Biochemist: What is the target, and where would a binder sit?

Structural biologist: It is a response regulator receiver protein, or one domain of it. The site spans helices and neighbouring loops, mixing hydrophobic and charged side chains.

Biochemist: The target sequence is: MRLLIVEDDEEKASRLSEFMVATYGPESTVTARSLQTGLRAALEESFDLLLLDMTMTNFDRTVKEDGGRPHHFAGREILRQLQRENIHLPTIVVTQFGRFGEEAETMTLTELETELVSKYPDYLGTVHYRANADNWKLQLETLIADRFPRR

The starting minibinder, 64 residues long, is: HRPTEAELMERFAVAYFQDFDRRVDAARASPDGPAAVQRVINLFLSEDFFNRQYREFLAVARAQ

Backbone model:
Amino acid sequence: MRLLIVEDDEEKASRLSEFMVATYGPESTVTARSLQTGLRAALEESFDLLLLDMTMTNFDRTVKEDGGRPHHFAGREILRQLQRENIHLPTIVVTQFGRFGEEAETMTLTELETELVSKYPDYLGTVHYRANADNWKLQLETLIADRFPRR
Amino acid sequence: HRPTEAELMERFAVAYFQDFDRRVDAARASPDGPAAVQRVINLFLSEDFFNRQYREFLAVARAQ
């Protein structure tokens, strides 16, 4: 398994990487912390799985003219470019519930998931990361097992 | 009906990433392809460049 992680939060990226190494022992793990480096890696190297945060805080949050609603331009652009280049990379979205209120984030995430299912055949599902919780590990294992079933 | 900020942002983003596609394609076709593509990605997907282009777009749109 060749693994790409696109995530700008250092702690979250480290926790994801450590879990994947301990559980699956990937041949290689590349961590990209920006839209720029994530897209370059996805276009120039070969991977078997992408763990993608749909929001890059430095990029998506600086677009403040729309009232500060989270936009998923960074993650959506990576997926759009992969599709445009005919790169079939199984992708698990790893989202973080944050300080914006869970109900509002849940509605936005539902709309995003509907879009991803309809547009991106390689989208496997979403993992809901929460600070100080480990529930995301089981969610991640479930999505990986469904895509990569053992015989 | 005057467009909302959200509508203006959507129009901007569509055009911005279409321009990005054209620049990536041109860069890939150049003799310096891989390095040229890296330079386009580094410029267009930088926070500073995106925000400057959006501010210019808004200034024009609001002057109308």
């Amino acid at each position: 398994m060749r693994l790409l992680i696109v995530e700008d939060d250092e702690e979250k990226a480290s926790r994801l990487s450590e879990f994947m190494v301990a559980t699956y022992g990937p041949e290689s793990t590349v961590t990209a912390r920006s839209l720029q480096t994530g897209l370059r890696a996805a276009l120039e190297e070969s991977f078997d799985l992408l763990l993608l945060d749909m929001t890059m805080t430095n990029f998506d949050r600086t677009v403040k003219e729309d009232g500060g609603r989270p936009h998923h331009f960074a993650g959506r652009e990576i997926l759009r470019q992969l599709q445009r280049e005919n790169i079939h990379l199984p992708t698990i979205v790893v989202t973080q519930f944050g300080r914006f209120g869970e109900e509002a984030e849940t509605m936005t995430l539902t709309e995003l998931e509907t879009e991803l299912v309809s547009k991106y055949p390689d989208y496997l599902g979403t993992v809901h990361y929460r600070a100080n919780a480990d529930n995301w590990k089981l969610q991640l294992e479930t999505l990986i097992a469904d895509r990569f079933p053992r015989r | 009906h005057r467009p909302t900020e959200a509508e203006l942002m959507e129009r901007f983003a569509v055009a911005y990433f279409q321009d990005f596609d054209r620049r990536v394609d041109a860069a890939r076709a150049s003799p310096d392809g891989p390095a040229a593509v890296q330079r386009v990605i580094n410029l267009f997907l930088s926070e500073d460049f995106f925000n400057r282009q959006y501010r210019e777009f808004l200034a024009v749109a609001r002057a109308q």

Structural biologist: All the structures and binding outcomes we discuss come from computation, and none is measured. Each candidate is compared with the reference, the best design so far.

Biochemist: Would Arg28Lys be a step backward for this binder?

Structural biologist: No, the prediction is more like standing still. The edit keeps a positive charge in the binder's first helix, and neither version can be placed reliably on the target. The start remains the reference.

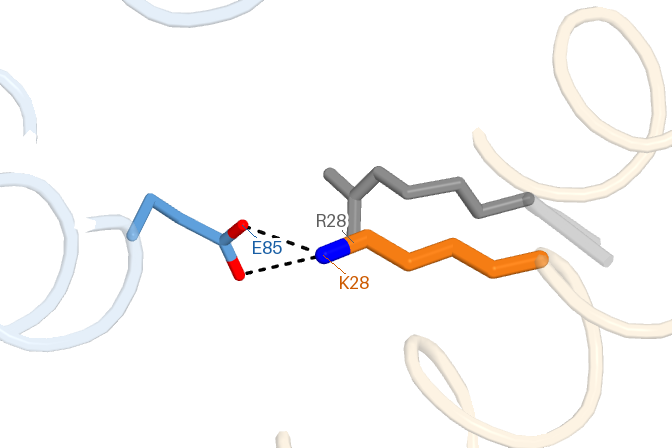
Arg28Lys is shown with target Glu85, with the old side chain gray, the new one orange and the target residue blue. In every panel, a dashed line is a polar contact in that particular model; only those that persist from model to model count as bonds in the text.

Biochemist: Does Glu47Ala leave affinity intact?

Structural biologist: Predicted affinity actually increases. The binder now takes a definite position, with Ala47 in its third helix against target Phe59. A methyl group plausibly suits that aromatic neighbour better than a carboxylate does. This becomes the reference.

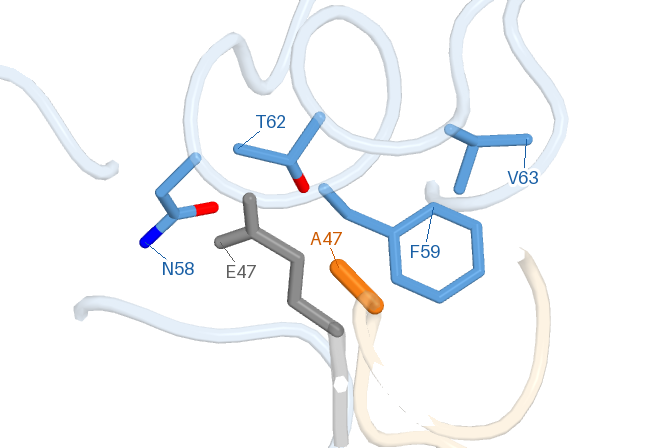
Glu47Ala is shown with target Asn58, Phe59, Thr62 and Val63.

Biochemist: Would Arg28Lys/Gln38Lys/Ala47Glu count as affinity-maturing?

Structural biologist: No, it erodes predicted affinity, and the placement becomes uncertain. In the reference, Arg28 pairs with target Glu85, Gln38 hydrogen-bonds to target Glu44, and Ala47 meets target Phe59. Undoing the helpful alanine is a likely cause, though the lysines may contribute.

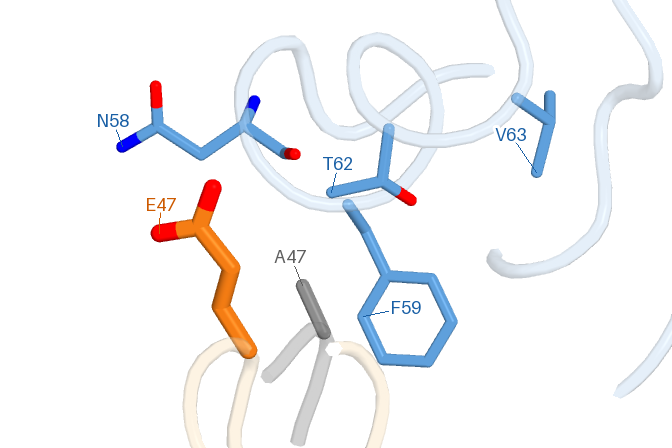
Ala47Glu is shown with target Asn58, Phe59, Thr62 and Val63.

Biochemist: Would Glu10Trp/Arg28Tyr/Leu45Glu set the binder back?

Structural biologist: Yes, modelled binding worsens greatly, with no dependable arrangement. The edits remove the charges that pair Glu10 with target Arg76 and Arg28 with target Glu85. They also put a carboxylate where Leu45 rests against target Leu35, Gln36 and Leu39, probably a costly place to bury charge.

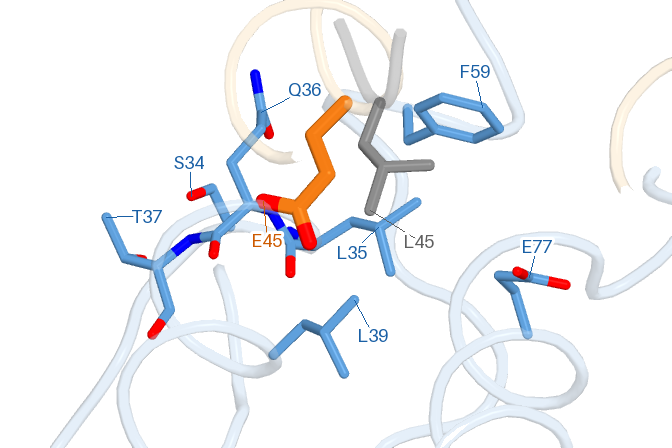
Leu45Glu, overlaid on the earlier pose, is shown with target Leu35, Gln36 and Leu39.

Biochemist: Does affinity survive Ala6Ser/Glu10Ala/Phe50Gln?

Structural biologist: No, computed affinity drops sharply, and no clear binding mode remains. Ala6 only grazes target His71 in the reference, but Glu10 pairs with target Arg76, and Phe50 lies against target Phe59 and Phe73. Losing that aromatic packing may matter, although this candidate cannot isolate it.

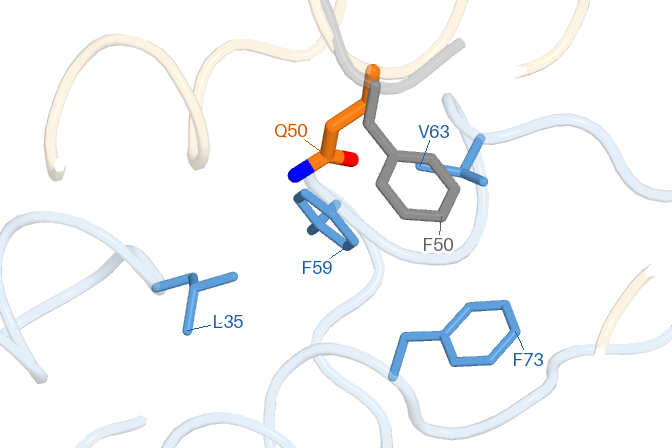
Phe50Gln, overlaid on the earlier pose, is shown with target Leu35, Phe59 and Phe73.

Biochemist: Would Arg28Lys/Ile41Arg mature affinity?

Structural biologist: Yes, predicted affinity rises greatly. Lys28 keeps the salt bridge to target Glu85 without arginine's close approach to the positive target Arg84. In the second helix, Ile41's packing against target Gln36 and Arg40 gives way to an Arg41 salt bridge with that same Glu85, so better charge matching may explain the gain.

The binder also shifts. Its Met9 moves from target Phe73 to Phe59, its Val14 and Phe17 reach target Phe73 and Leu35 respectively, and its Leu45 leaves target Leu35 and Gln36. Both edits carry forward.

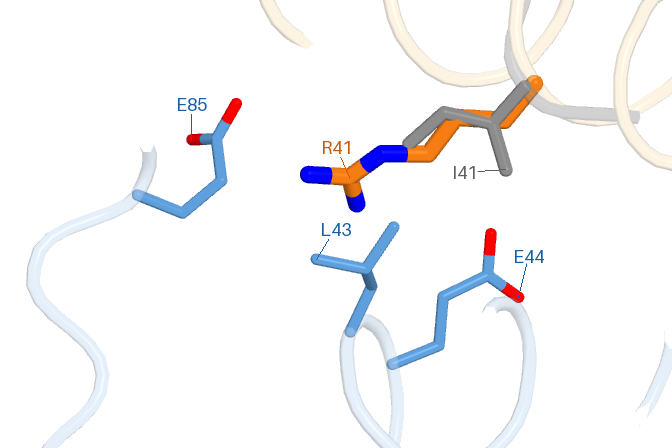
Ile41Arg, with the old binder overlaid on the new pose, is shown with target Leu43, Glu44 and Glu85.

Biochemist: Would Glu10Phe/Asn42Asp/Ala47Glu be a step backward?

Structural biologist: No, a predicted step forward. Position 10 trades a hydrogen bond to target His71 for aromatic packing against target His71 and Phe73. Asp42 turns a glancing contact with target Arg40 into a salt bridge, despite lying near target Glu44. Glu47 hydrogen-bonds to target Ser34 and rests on target Gln36, which alanine only brushes. Binder Glu5 also gains a salt bridge to target Arg61.

Glutamate may be acceptable now because position 47 no longer sits against target Phe59. All three edits enter the reference, and the credit cannot be divided.

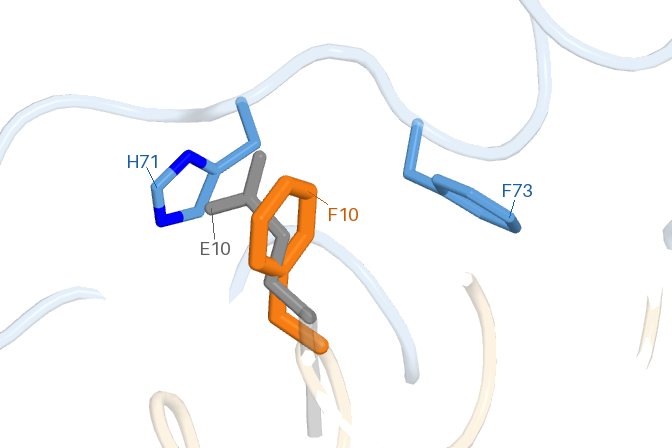
Glu10Phe is shown with target His71 and Phe73.

Biochemist: Does Val14Phe/Phe20Asn leave affinity intact?

Structural biologist: No, modelled affinity drops. Val14 fits against target Phe73, whereas the larger phenylalanine hardly meets it. Phe20 leans on target Gln81, while asparagine finds no lasting partner. Either loss of packing could be responsible.

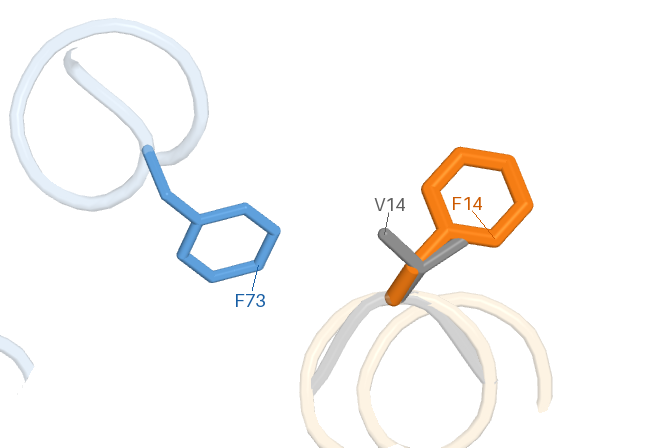
Val14Phe is shown with target Phe73.

Biochemist: Would you call Phe10Gln/Leu45Gln/Glu47Thr affinity-maturing?

Structural biologist: No, it severely erodes predicted affinity and leaves the docking uncertain. Glutamines replace Phe10, which covers target His71 and Phe73, and Leu45, which contacts target Leu39 and Arg40. The glutamate bonding to target Ser34 goes too. Making two hydrophobic contacts polar is a plausible cause.

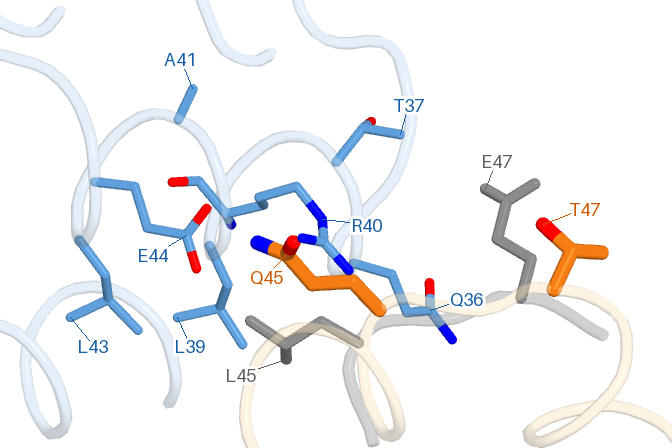
Leu45Gln/Glu47Thr, overlaid on the earlier pose, is shown with target Gln36, Leu39 and Arg40.

Biochemist: Would the binder lose ground with Ala13Gln?

Structural biologist: Yes, computed binding worsens. Ala13 nestles against target Phe59 and Phe73, while glutamine instead hydrogen-bonds to target Asn58 and touches target His71. The binder moves and gains some contacts, but its Glu5, Met9 and Phe10 lose target Arg61, Phe59 and His71 respectively. The longer side chain seems not to fit alanine's space.

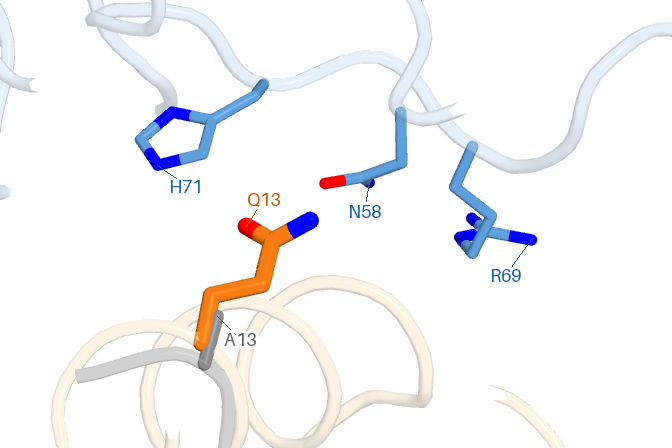
Ala13Gln, with the old binder overlaid on the new pose, is shown with target Asn58, Arg69 and His71.

Biochemist: Is affinity preserved with Ala6Asp/Asp21Tyr/Leu45Gln?

Structural biologist: No, expected affinity falls steeply, with no trustworthy placement. In the reference, Asp21 forms salt bridges with target Arg80 and Arg84 and a hydrogen bond to target Gln81, and tyrosine cannot supply that charge. But Ala6 against target Arg61 and Leu45 against target Leu39 and Arg40 also change, so the cause is unresolved.

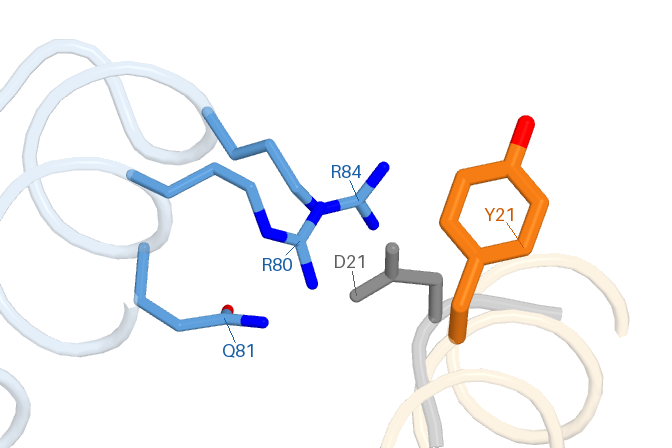
Asp21Tyr, overlaid on the earlier pose, is shown with target Arg80, Gln81 and Arg84.

Biochemist: Would Ala13Met/Asp21Tyr be an affinity-maturing change?

Structural biologist: No, predicted affinity erodes badly, and again no position is convincing. Methionine may crowd target Phe59 and Phe73 where alanine fits, while tyrosine removes the charge facing target Arg80 and Arg84. Both candidates with Asp21Tyr fare poorly, but neither tests it alone.

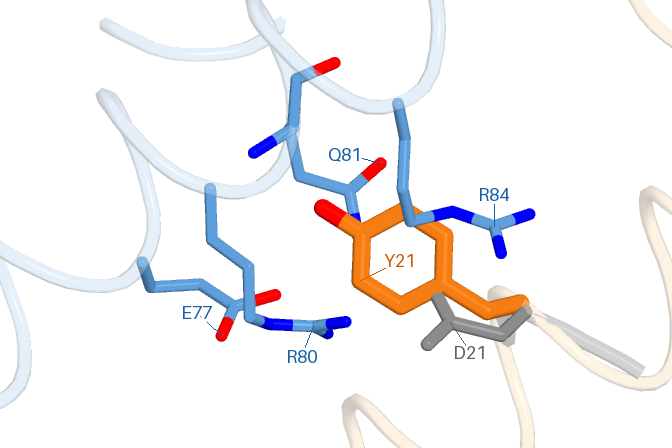
Asp21Tyr, overlaid on the earlier pose, is shown with target Glu77, Arg80, Gln81 and Arg84.

Biochemist: Would Arg41Val be a step backward?

Structural biologist: Yes, a large one in the predictions. Arginine provides the salt bridge to target Glu85 and a backbone hydrogen bond with target Arg40, whereas valine merely skims target Arg40 and Glu44. The binder shifts, its Met9 and Ala13 leaving target Phe59 and its Glu5 leaving target Arg61. This position seems to need reach and polarity.

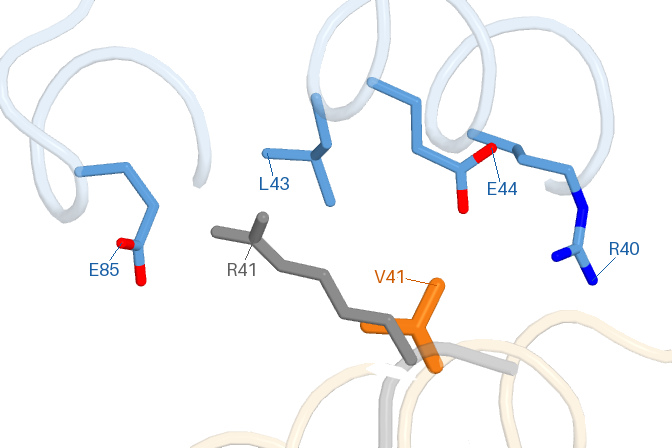
Arg41Val is shown with target Arg40, Leu43, Glu44 and Glu85.

Biochemist: Does Ala13Tyr/Gln38Asn/Asp42Trp keep affinity intact?

Structural biologist: No, modelled affinity drops heavily. Tyr13 touches target Leu35, Asn58, Phe73, Ala74 and Glu77, but the binder is displaced and its Glu5, Phe10 and Val14 lose contacts. The shorter Asn38 lacks glutamine's hydrogen bond to target Glu44. Trp42 exchanges the salt bridge with target Arg40 for packing and a backbone hydrogen bond. The added bulk apparently fails to repay those losses.

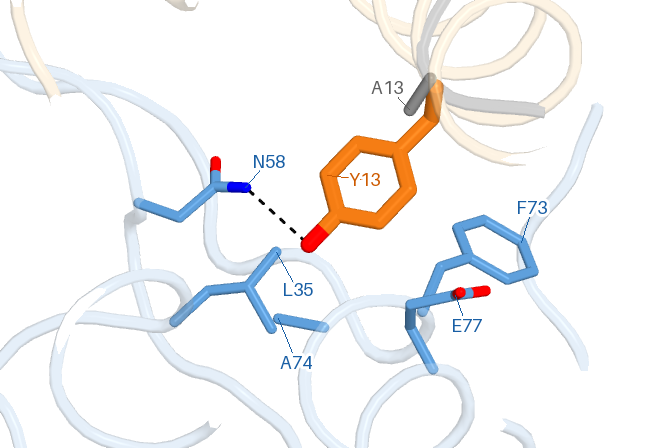
Ala13Tyr, with the old binder overlaid on the new pose, is shown with target Leu35, Asn58, Phe73 and Glu77.

Biochemist: Would Arg41His count as affinity-maturing?

Structural biologist: No, predicted affinity stays about flat. Histidine gives up the salt bridge to target Glu85 but keeps the backbone bond with target Arg40, lies against target Leu43 and Glu44, and hydrogen-bonds to the latter. Binder Phe20 also reaches target Leu43. These contacts seem to compensate in a way valine's cannot. The reference keeps Arg41.

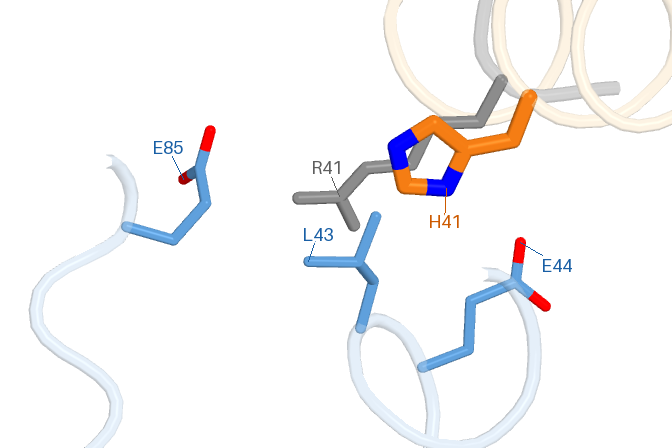
Arg41His is shown with target Leu43, Glu44 and Glu85.

Biochemist: Would Ala13Glu set the binder back?

Structural biologist: Yes, computed binding worsens. Glutamate abandons alanine's contacts with target Phe59 and Phe73 and finds no stable replacement. The binder moves, costing its Glu5, Phe10 and Val14 contacts. As with glutamine, size is a likely problem, and charge is a poor match for those rings.

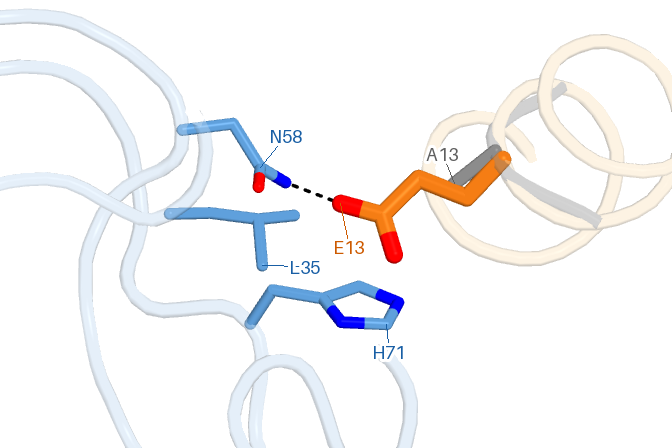
Ala13Glu, with the old binder overlaid on the new pose, is shown with target Leu35, Asn58 and His71.

Biochemist: Does Met9Glu leave affinity intact?

Structural biologist: No, predicted affinity drops. Both side chains lie against target Phe59, so that contact alone does not explain it. Methionine is probably the better partner for a ring, and binder Glu5 also loses its salt bridge to target Arg61.

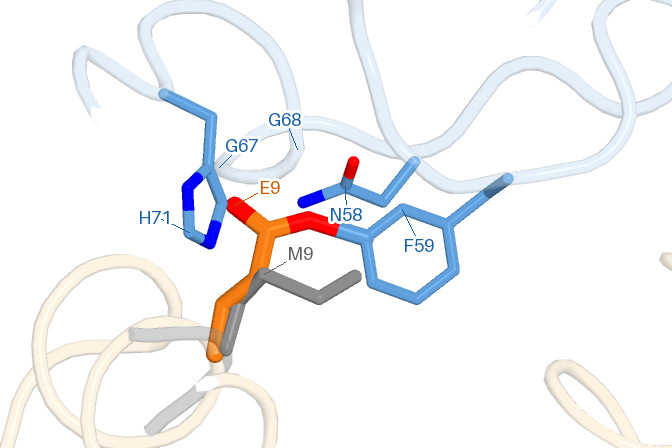
Met9Glu, with the old binder overlaid on the new pose, is shown with target Asn58, Phe59 and His71.

Biochemist: Which design comes out best overall?

Structural biologist: The one carrying Glu10Phe/Arg28Lys/Ile41Arg/Asn42Asp, with position 47 back at its original glutamate. It is predicted to bind far better than the start, through a confidently modelled interface. Its sequence is: HRPTEAELMFRFAVAYFQDFDRRVDAAKASPDGPAAVQRVRDLFLSEDFFNRQYREFLAVARAQ

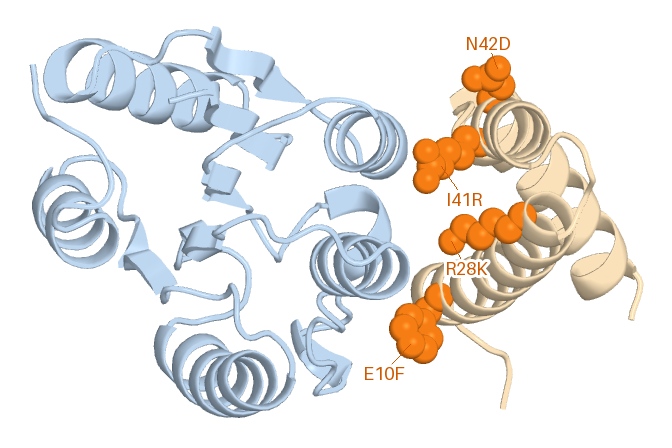
The whole complex shows the target in pale blue and the binder in pale orange, with side chains that differ from the start as orange spheres.

Biochemist: So what does this target want from a binder?

Structural biologist: The predictions favor hydrophobic cover for target Phe59 and Phe73, supplied by binder Met9, Phe10, Ala13, Val14 and Phe50, with binder Phe17 and Leu45 extending it to target Leu39. Single edits support a small residue at 13 and methionine over glutamate at 9. The rest is inferred from combined edits or modelled contacts.

Around that patch, they favor complementary charges: acids at binder 5, 21, 25 and 42 facing the target's arginines, and Lys28 and Arg41 facing target Glu85. A hydrogen-bonding histidine serves about as well at 41. Position 47 appears to depend on how the binder sits, with alanine suiting target Phe59 and glutamate accepted beside target Ser34.

They disfavor longer side chains at 13, acids at 9 or 13, and a short hydrophobic residue at 41. Less directly, they warn against making Leu45 or Phe50 polar, or giving up the negative charge at 21.